A nanobody series against the histidine kinase CheA

The target is CheA, a signal transduction histidine kinase from the Patescibacteria group, and the sequence used here may cover just one domain. The site is mostly helical, with a short stretch of loop, and mixes acidic and amide side chains with small hydrophobic patches.

Target sequence: MVKVDLSGYKNLYLQTAKEYLNKLSVSLDELSRDVSNKEALNNLHIASHSLKSQSQVMNYENVVEICLDIENVSSNALQGVIQLNNDAILNIQKEAGKLREMLKQVQHDN

Starting nanobody: EVQLVESGGGLVQAGGSLRLFCAASGFTISGYPLAWLRQAPGKRREWVAMIFTRGIWLYADSVKDRFTISRDNAKNTVSLQMNSLKPEDTAIYFCAAIKLLEDDPYGITIHWGQGTQVTVSS

Structure prediction before any mutation:
Amino acid sequence: MVKVDLSGYKNLYLQTAKEYLNKLSVSLDELSRDVSNKEALNNLHIASHSLKSQSQVMNYENVVEICLDIENVSSNALQGVIQLNNDAILNIQKEAGKLREMLKQVQHDN
Amino acid sequence: EVQLVESGGGLVQAGGSLRLFCAASGFTISGYPLAWLRQAPGKRREWVAMIFTRGIWLYADSVKDRFTISRDNAKNTVSLQMNSLKPEDTAIYFCAAIKLLEDDPYGITIHWGQGTQVTVSS
Repeated sequence: MVKVDLSGYKNLYLQTAKEYLNKLSVSLDELSRDVSNKEALNNLHIASHSLKSQSQVMNYENVVEICLDIENVSSNALQGVIQLNNDAILNIQKEAGKLREMLKQVQHDN
Repeated sequence: EVQLVESGGGLVQAGGSLRLFCAASGFTISGYPLAWLRQAPGKRREWVAMIFTRGIWLYADSVKDRFTISRDNAKNTVSLQMNSLKPEDTAIYFCAAIKLLEDDPYGITIHWGQGTQVTVSS
């Protein structure tokens, strides 16, 4: 059976992952100014879900775990199970900062 | 069989402390957000604290700085340390595990425990 060589997919992954991470960061910045901004919350959810899904394909489990947490937070807030506050946004921003470092590590492992 | 069993409830004086525990069986908690919710008599169930799988914790404003949620993946338990308790904290406290629906971007399912009573006397 042919083993899958993911090196070509790595460059495509990084291009799209950085785009979603930027969208995620913008959404968090908007939420830091207004935690009730539902459009920003929905955009956070979409970006975290998309980055998670793409990272699952590449088996980048550390990225998947952080994105899953952010996806869970945004889903629970959209469903009304929790209500975000400024402390929550700061916590999420800290976790999102880890994603940026992880993507830099993926790029440098070329 | 998925089960969540709360313990540690009881009667405590205002200003006191109490620690709740929730033991999970039939699944491994490490992959799931876990929450404590509460329901006071005649009130709707409200969230208290949520701990996610890696590094995010959230608290309702009413319990912020007084309550601490933690998970112990090795023991398959989640706990809630409640300090500086007030009469308005009187409620049945429920442990919950939350799973995202794969085919619904907004969908979640919640597995509930049976609850443990906390009564804070003035």

All structures and outcomes here are computed, by predicting each complex and assessing its interface, and none is measured. Numbering is sequential along each chain rather than by an antibody scheme.

At the start, the nanobody's CDR2 lies across target Asp69, Asn72 and Val73, its CDR3 reaches target Asn42, His45 and Gln79, and its framework meets the target loop around Ile82 and Asn85. Each step modifies the best design so far and is compared with it.

The first step changes proline 33 to valine in CDR1, and the variant is a far poorer predicted binder. Pro33 rests against target Asn72, whereas with valine the nanobody cannot be placed confidently. Proline may help shape the loop in this design, but there are no reliable new contacts to judge by. The starting design stays.

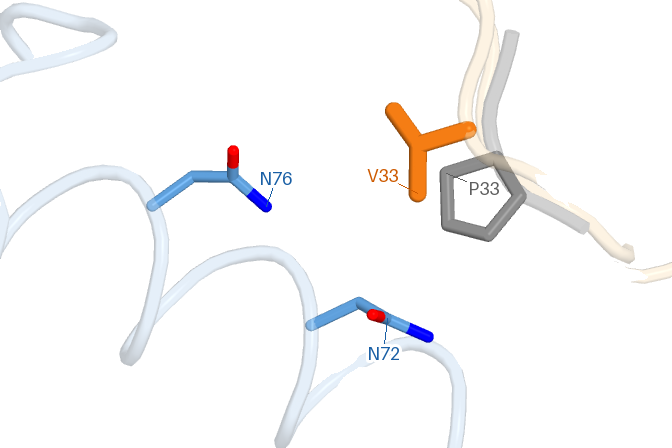
Proline 33 to valine beside target Asn72 and Asn76, with the old side chain gray, the new one orange and target residues blue. Only one of the repeated predictions is pictured each time, with dashes for its possible hydrogen bonds; some don't hold up in repeat predictions, and the text doesn't count them.

With phenylalanine 52 to proline in CDR2, the modelled interface deteriorates sharply. The aromatic ring lies against target Asn72 and Val73, and the variant has no dependable binding mode. Proline probably both removes that packing and constrains the backbone, and it is not kept.

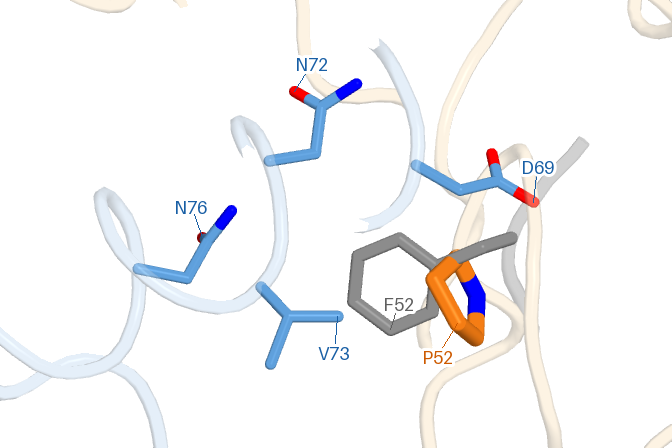
Phenylalanine 52 to proline, laid onto the earlier design's pose, with target Asp69, Asn72, Val73 and Asn76.

Isoleucine 56 to leucine, also in CDR2, comes out ahead in the prediction. Isoleucine touches target Asp69, Val73, Ile92 and Glu95, while leucine leans on Asn91 instead, and nanobody Gly55 loses its backbone hydrogen bond to target Asp69. These contacts do not explain the gain, though moving the branch away from the backbone may ease the fit. Leu56 is carried forward.

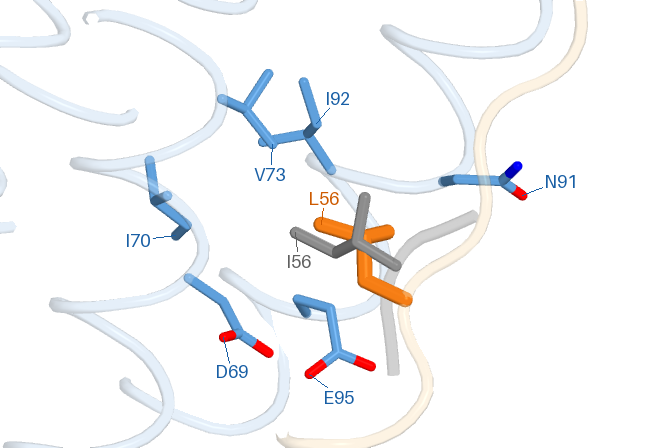
Isoleucine 56 to leucine among target Asp69, Val73, Asn91, Ile92 and Glu95.

In CDR3, tyrosine 106 to serine leaves predicted affinity about the same. Serine gives up the hydrogen bond to target Asn42 and the packing against His45 and Leu78, but keeps the backbone hydrogen bond to Gln79. The ring seems to contribute less than its contacts suggest. With nothing gained, Tyr106 stays.

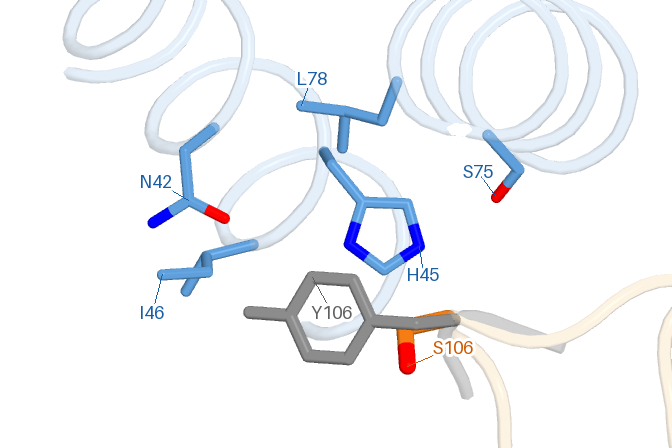
Tyrosine 106 to serine near target Asn42, His45 and Leu78.

Changing leucine 100 to phenylalanine in CDR3 makes predicted affinity much lower. Leucine sits against target Glu71 and Asn72, and with phenylalanine the complex becomes uncertain. The larger, rigid ring may not fit so close to the helix. Leu100 is retained.

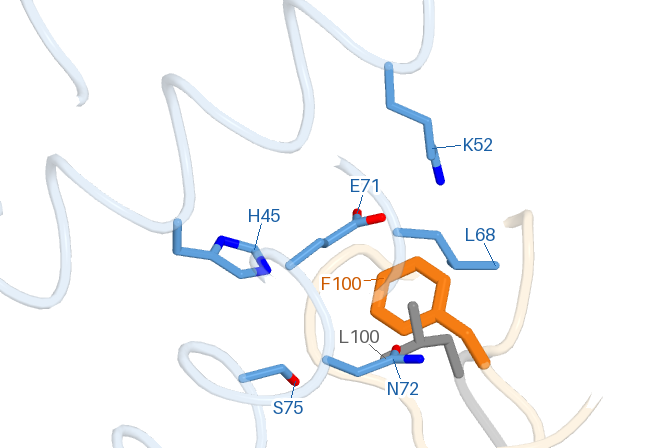
Leucine 100 to phenylalanine near target Leu68, Glu71, Asn72 and Ser75.

Phenylalanine 52 to glycine comes out far behind in the prediction and is dropped. In the best design so far the ring covers target Asp69, Asn72 and Val73, while glycine only grazes Asp69. Nanobody Leu56 picks up contacts with target Asp69, Ile92 and Glu95, but these apparently cannot replace a side chain at 52.

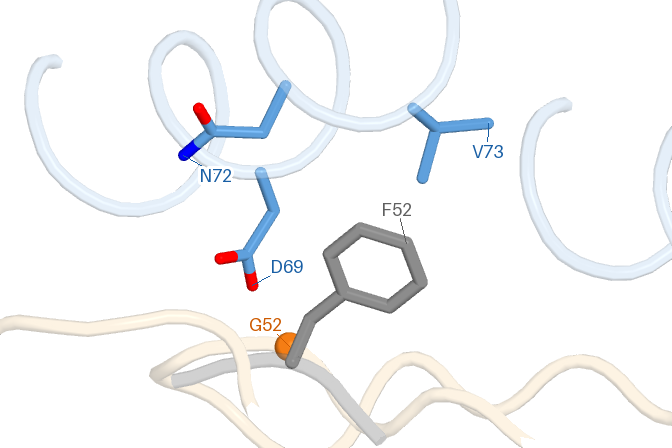
Phenylalanine 52 to glycine opposite target Asp69, Asn72 and Val73.

The next step is methionine 50 to tyrosine in CDR2, and the modelled interface deteriorates badly. Methionine lies against target Asn76 and Ile82, where helix meets loop, and the tyrosine variant finds no convincing position. A slim, flexible chain probably suits this corner better than a broad ring. Met50 remains.

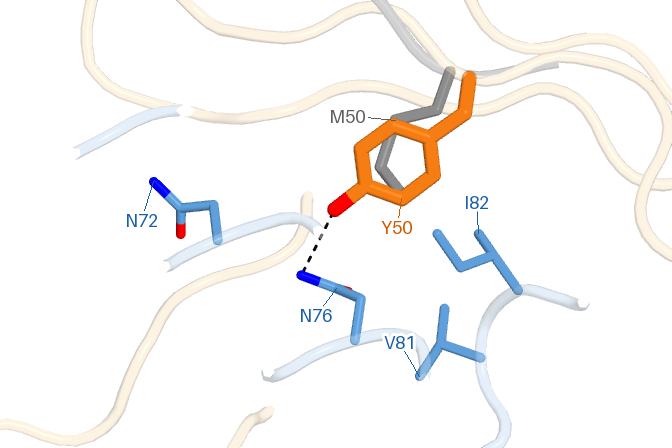
Methionine 50 to tyrosine near target Asn72, Asn76, Val81 and Ile82.

Phenylalanine 52 to methionine comes out about level in the prediction. Methionine keeps the packing against target Asp69 and Val73 but loses Asn72, and nanobody Leu56 adds a contact with target Glu95. The substitution is not adopted, but it suggests that a hydrophobic chain can stand in for the ring.

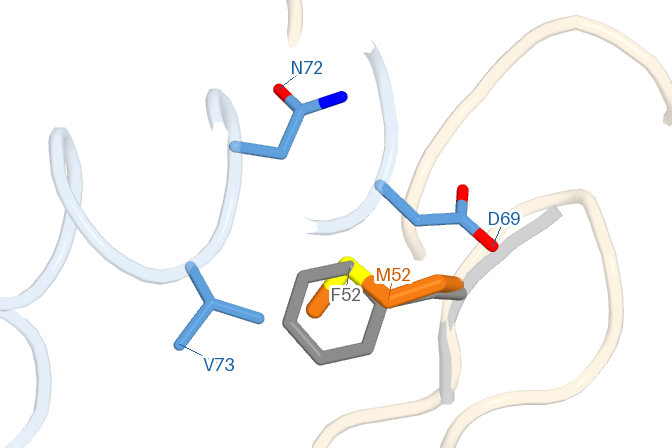
Phenylalanine 52 to methionine with target Asp69, Asn72 and Val73.

Phenylalanine 52 to leucine gives a better predicted binder. Leucine also holds target Asp69 and Val73 and lets go of Asn72, so its contacts alone do not distinguish it from methionine. Its compact, less flexible side chain may settle against Val73 more easily. The best design so far now carries Leu52 and Leu56.

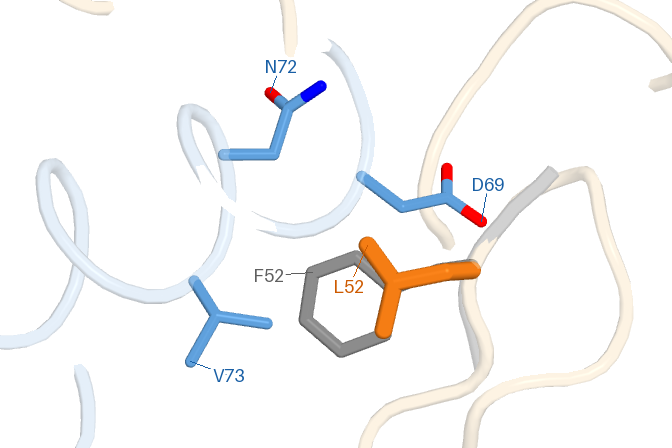
Phenylalanine 52 to leucine beside target Asp69, Asn72 and Val73.

After isoleucine 108 to tyrosine in CDR3, predicted affinity is far lower. Isoleucine rests on target Gln79, near the end of a helix, and the variant yields no trustworthy complex. Crowding by the longer aromatic side chain is a plausible cause. Ile108 stays.

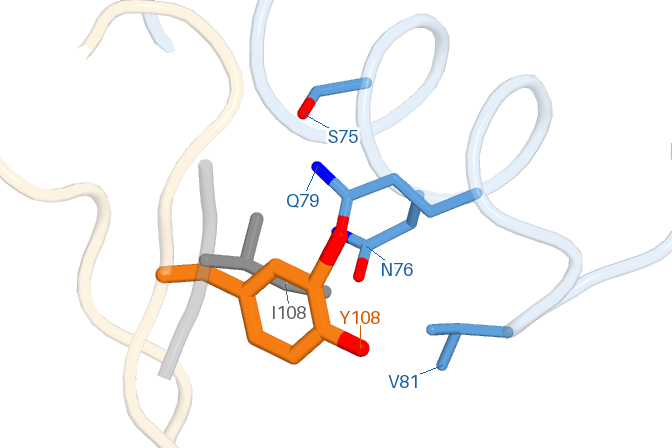
Isoleucine 108 to tyrosine near target Ser75, Asn76, Gln79 and Val81.

Two substitutions then come together, proline 33 to valine in CDR1 and proline 105 to isoleucine in CDR3, and the modelled interface improves. Val33 touches target Asn72 just as proline does. Ile105 keeps the backbone hydrogen bond to target His45 and the contact with His49, and adds packing against His45 and Ile46. Meanwhile, nanobody Arg54 trades its backbone hydrogen bond to target Asp69 for a salt bridge, and nanobody Thr53 loses a hydrogen bond to that aspartate.

The wider hydrophobic contact at 105 is an attractive explanation, but this step cannot divide the credit. Valine 33 alone fares very badly in the starting design, so its effect seems to depend on the surrounding sequence. Both substitutions are carried forward.

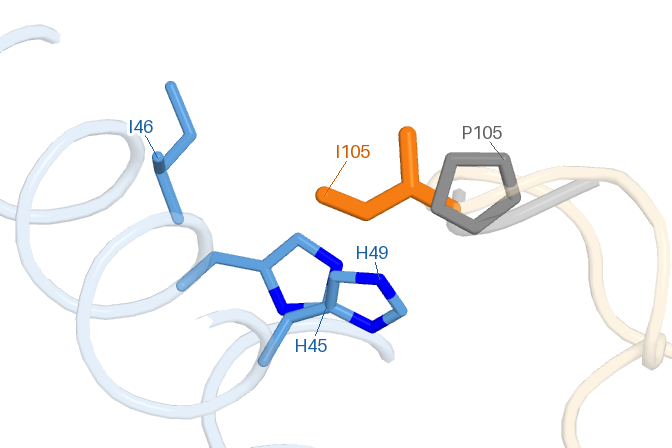
Proline 105 to isoleucine with target His45, Ile46 and His49.

Isoleucine 105 to serine makes a much poorer predicted binder. Serine holds no lasting contact with the target, losing the packing against His45, Ile46 and His49 and even the backbone hydrogen bond. Nanobody Tyr106 also stops packing against target Asn42, although nanobody Arg54 gains packing against target Asp69. Nonpolar bulk at 105 probably anchors this part of CDR3, and isoleucine is kept.

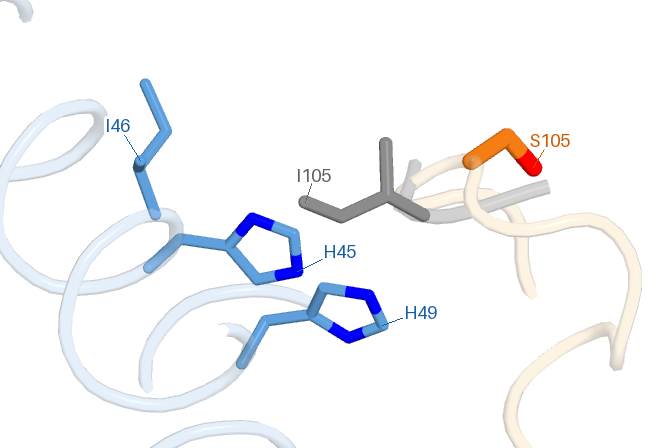
Isoleucine 105 to serine opposite target His45, Ile46 and His49.

With tyrosine 59 to arginine at the end of CDR2, predicted affinity is higher. Both residues hydrogen-bond to target Asn85 through the backbone. In the framework, Trp47 gains a contact with target Gln83, and Lys64 loses its packing against target Asp87 while keeping the salt bridge. Arginine makes no new contact itself, so the benefit may be indirect. Arg59 joins the best design so far.

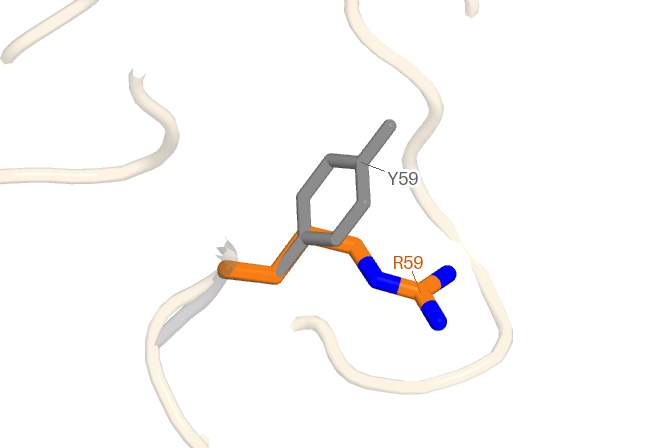
Tyrosine 59 to arginine, with no target residue close enough to be drawn.

Isoleucine 98 to serine in CDR3 leaves the modelled interface about as good as before. Packing against target Asn76 becomes a hydrogen bond to it, while nanobody Met50 and Ile110 gain contacts with target Val73 and Val81 respectively. This looks like an even trade, and Ile98 remains.

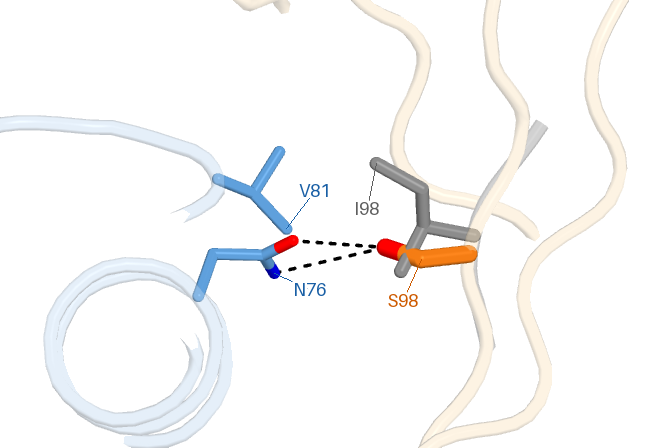
Isoleucine 98 to serine near target Asn76 and Val81.

Arginine 54 to glycine in CDR2, together with isoleucine 108 to proline in CDR3, comes out far behind in the prediction. Arg54 forms salt bridges with target Glu65, Asp69 and Glu95, and Ile108 touches target Gln79. The double variant has no reliable placement. Lost charge pairing, a distorted CDR3 or both could be responsible, and neither substitution is kept.

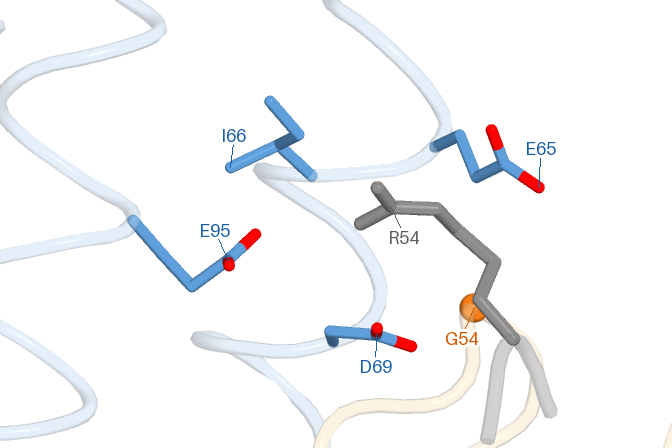
Arginine 54 to glycine among target Glu65, Ile66, Asp69 and Glu95.

With tyrosine 106 to histidine in CDR3, the modelled interface deteriorates severely. Tyrosine lies against target Asn42, His45 and Leu78 and hydrogen-bonds to Asn42 and, through its backbone, to Gln79, while the histidine variant cannot be positioned with any certainty. Serine is tolerated here in an earlier design, so losing the tyrosine ring may not be the whole reason. Histidine itself may suit the spot poorly, or the intervening substitutions may have made tyrosine more important. Tyr106 is retained.

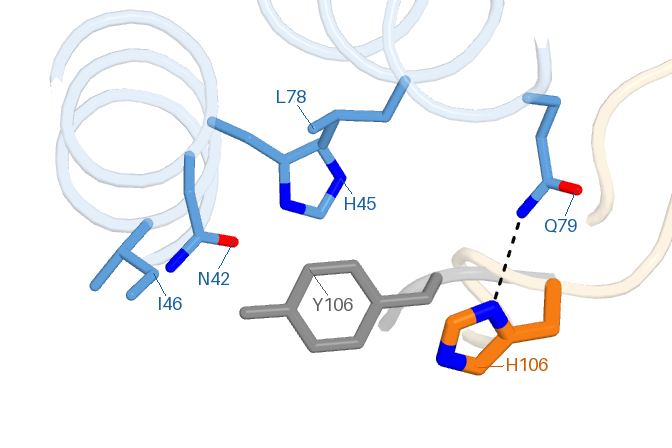
Tyrosine 106 to histidine near target Asn42, His45, Leu78 and Gln79.

Changing leucine 56 to tyrosine in CDR2 makes predicted affinity much lower. Leucine lies against target Asn91, whereas tyrosine leaves the binding mode unresolved. Since isoleucine and leucine are both accommodated, the ring may simply be too large for this spot. Leu56 stays.

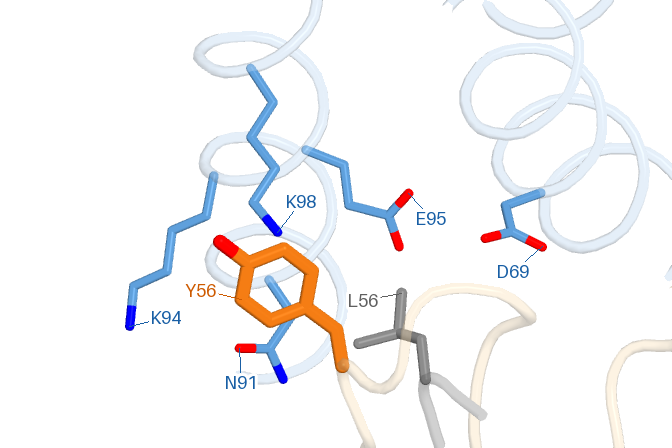
Leucine 56 to tyrosine near target Asp69, Asn91, Lys94, Glu95 and Lys98.

The best design overall differs from the start by Val33, Leu52, Leu56, Arg59 and Ile105. It is a far better predicted binder than the starting nanobody, and its interface is modelled with confidence.

Final nanobody: EVQLVESGGGLVQAGGSLRLFCAASGFTISGYVLAWLRQAPGKRREWVAMILTRGLWLRADSVKDRFTISRDNAKNTVSLQMNSLKPEDTAIYFCAAIKLLEDDIYGITIHWGQGTQVTVSS

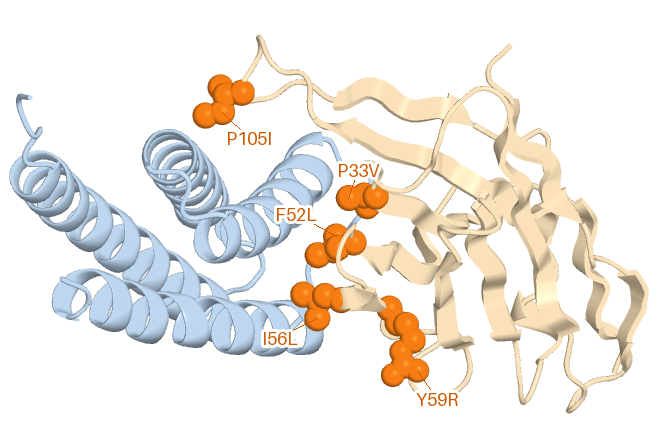
The whole final complex, with the target pale blue, the nanobody pale orange and the side chains that differ from the start shown as orange spheres.

Against this target, the predictions favor medium-sized, nonaromatic hydrophobic side chains along the helices. In CDR2 that means Leu52 against target Asp69 and Val73, Leu56 against target Asn91, and Met50 against target Asn76 and Ile82. In CDR3 it means Leu100 on target Glu71 and Asn72, Ile105 on target His45, Ile46 and His49, and Ile108 on target Gln79.

Around this packing, the favored design pairs nanobody Arg54 with the target's acidic Glu65, Asp69 and Glu95, and nanobody Lys64 with target Asp87, though neither pairing is tested in isolation. Arginine is preferred to tyrosine at nanobody position 59, position 98 accepts either isoleucine or serine, and Val33 is supported only in the company of Ile105. The choices to avoid, by these predictions, are tyrosine at 50, 56 or 108, phenylalanine at 100, glycine or proline at 52, serine at 105, histidine at 106, and glycine at 54 combined with proline at 108.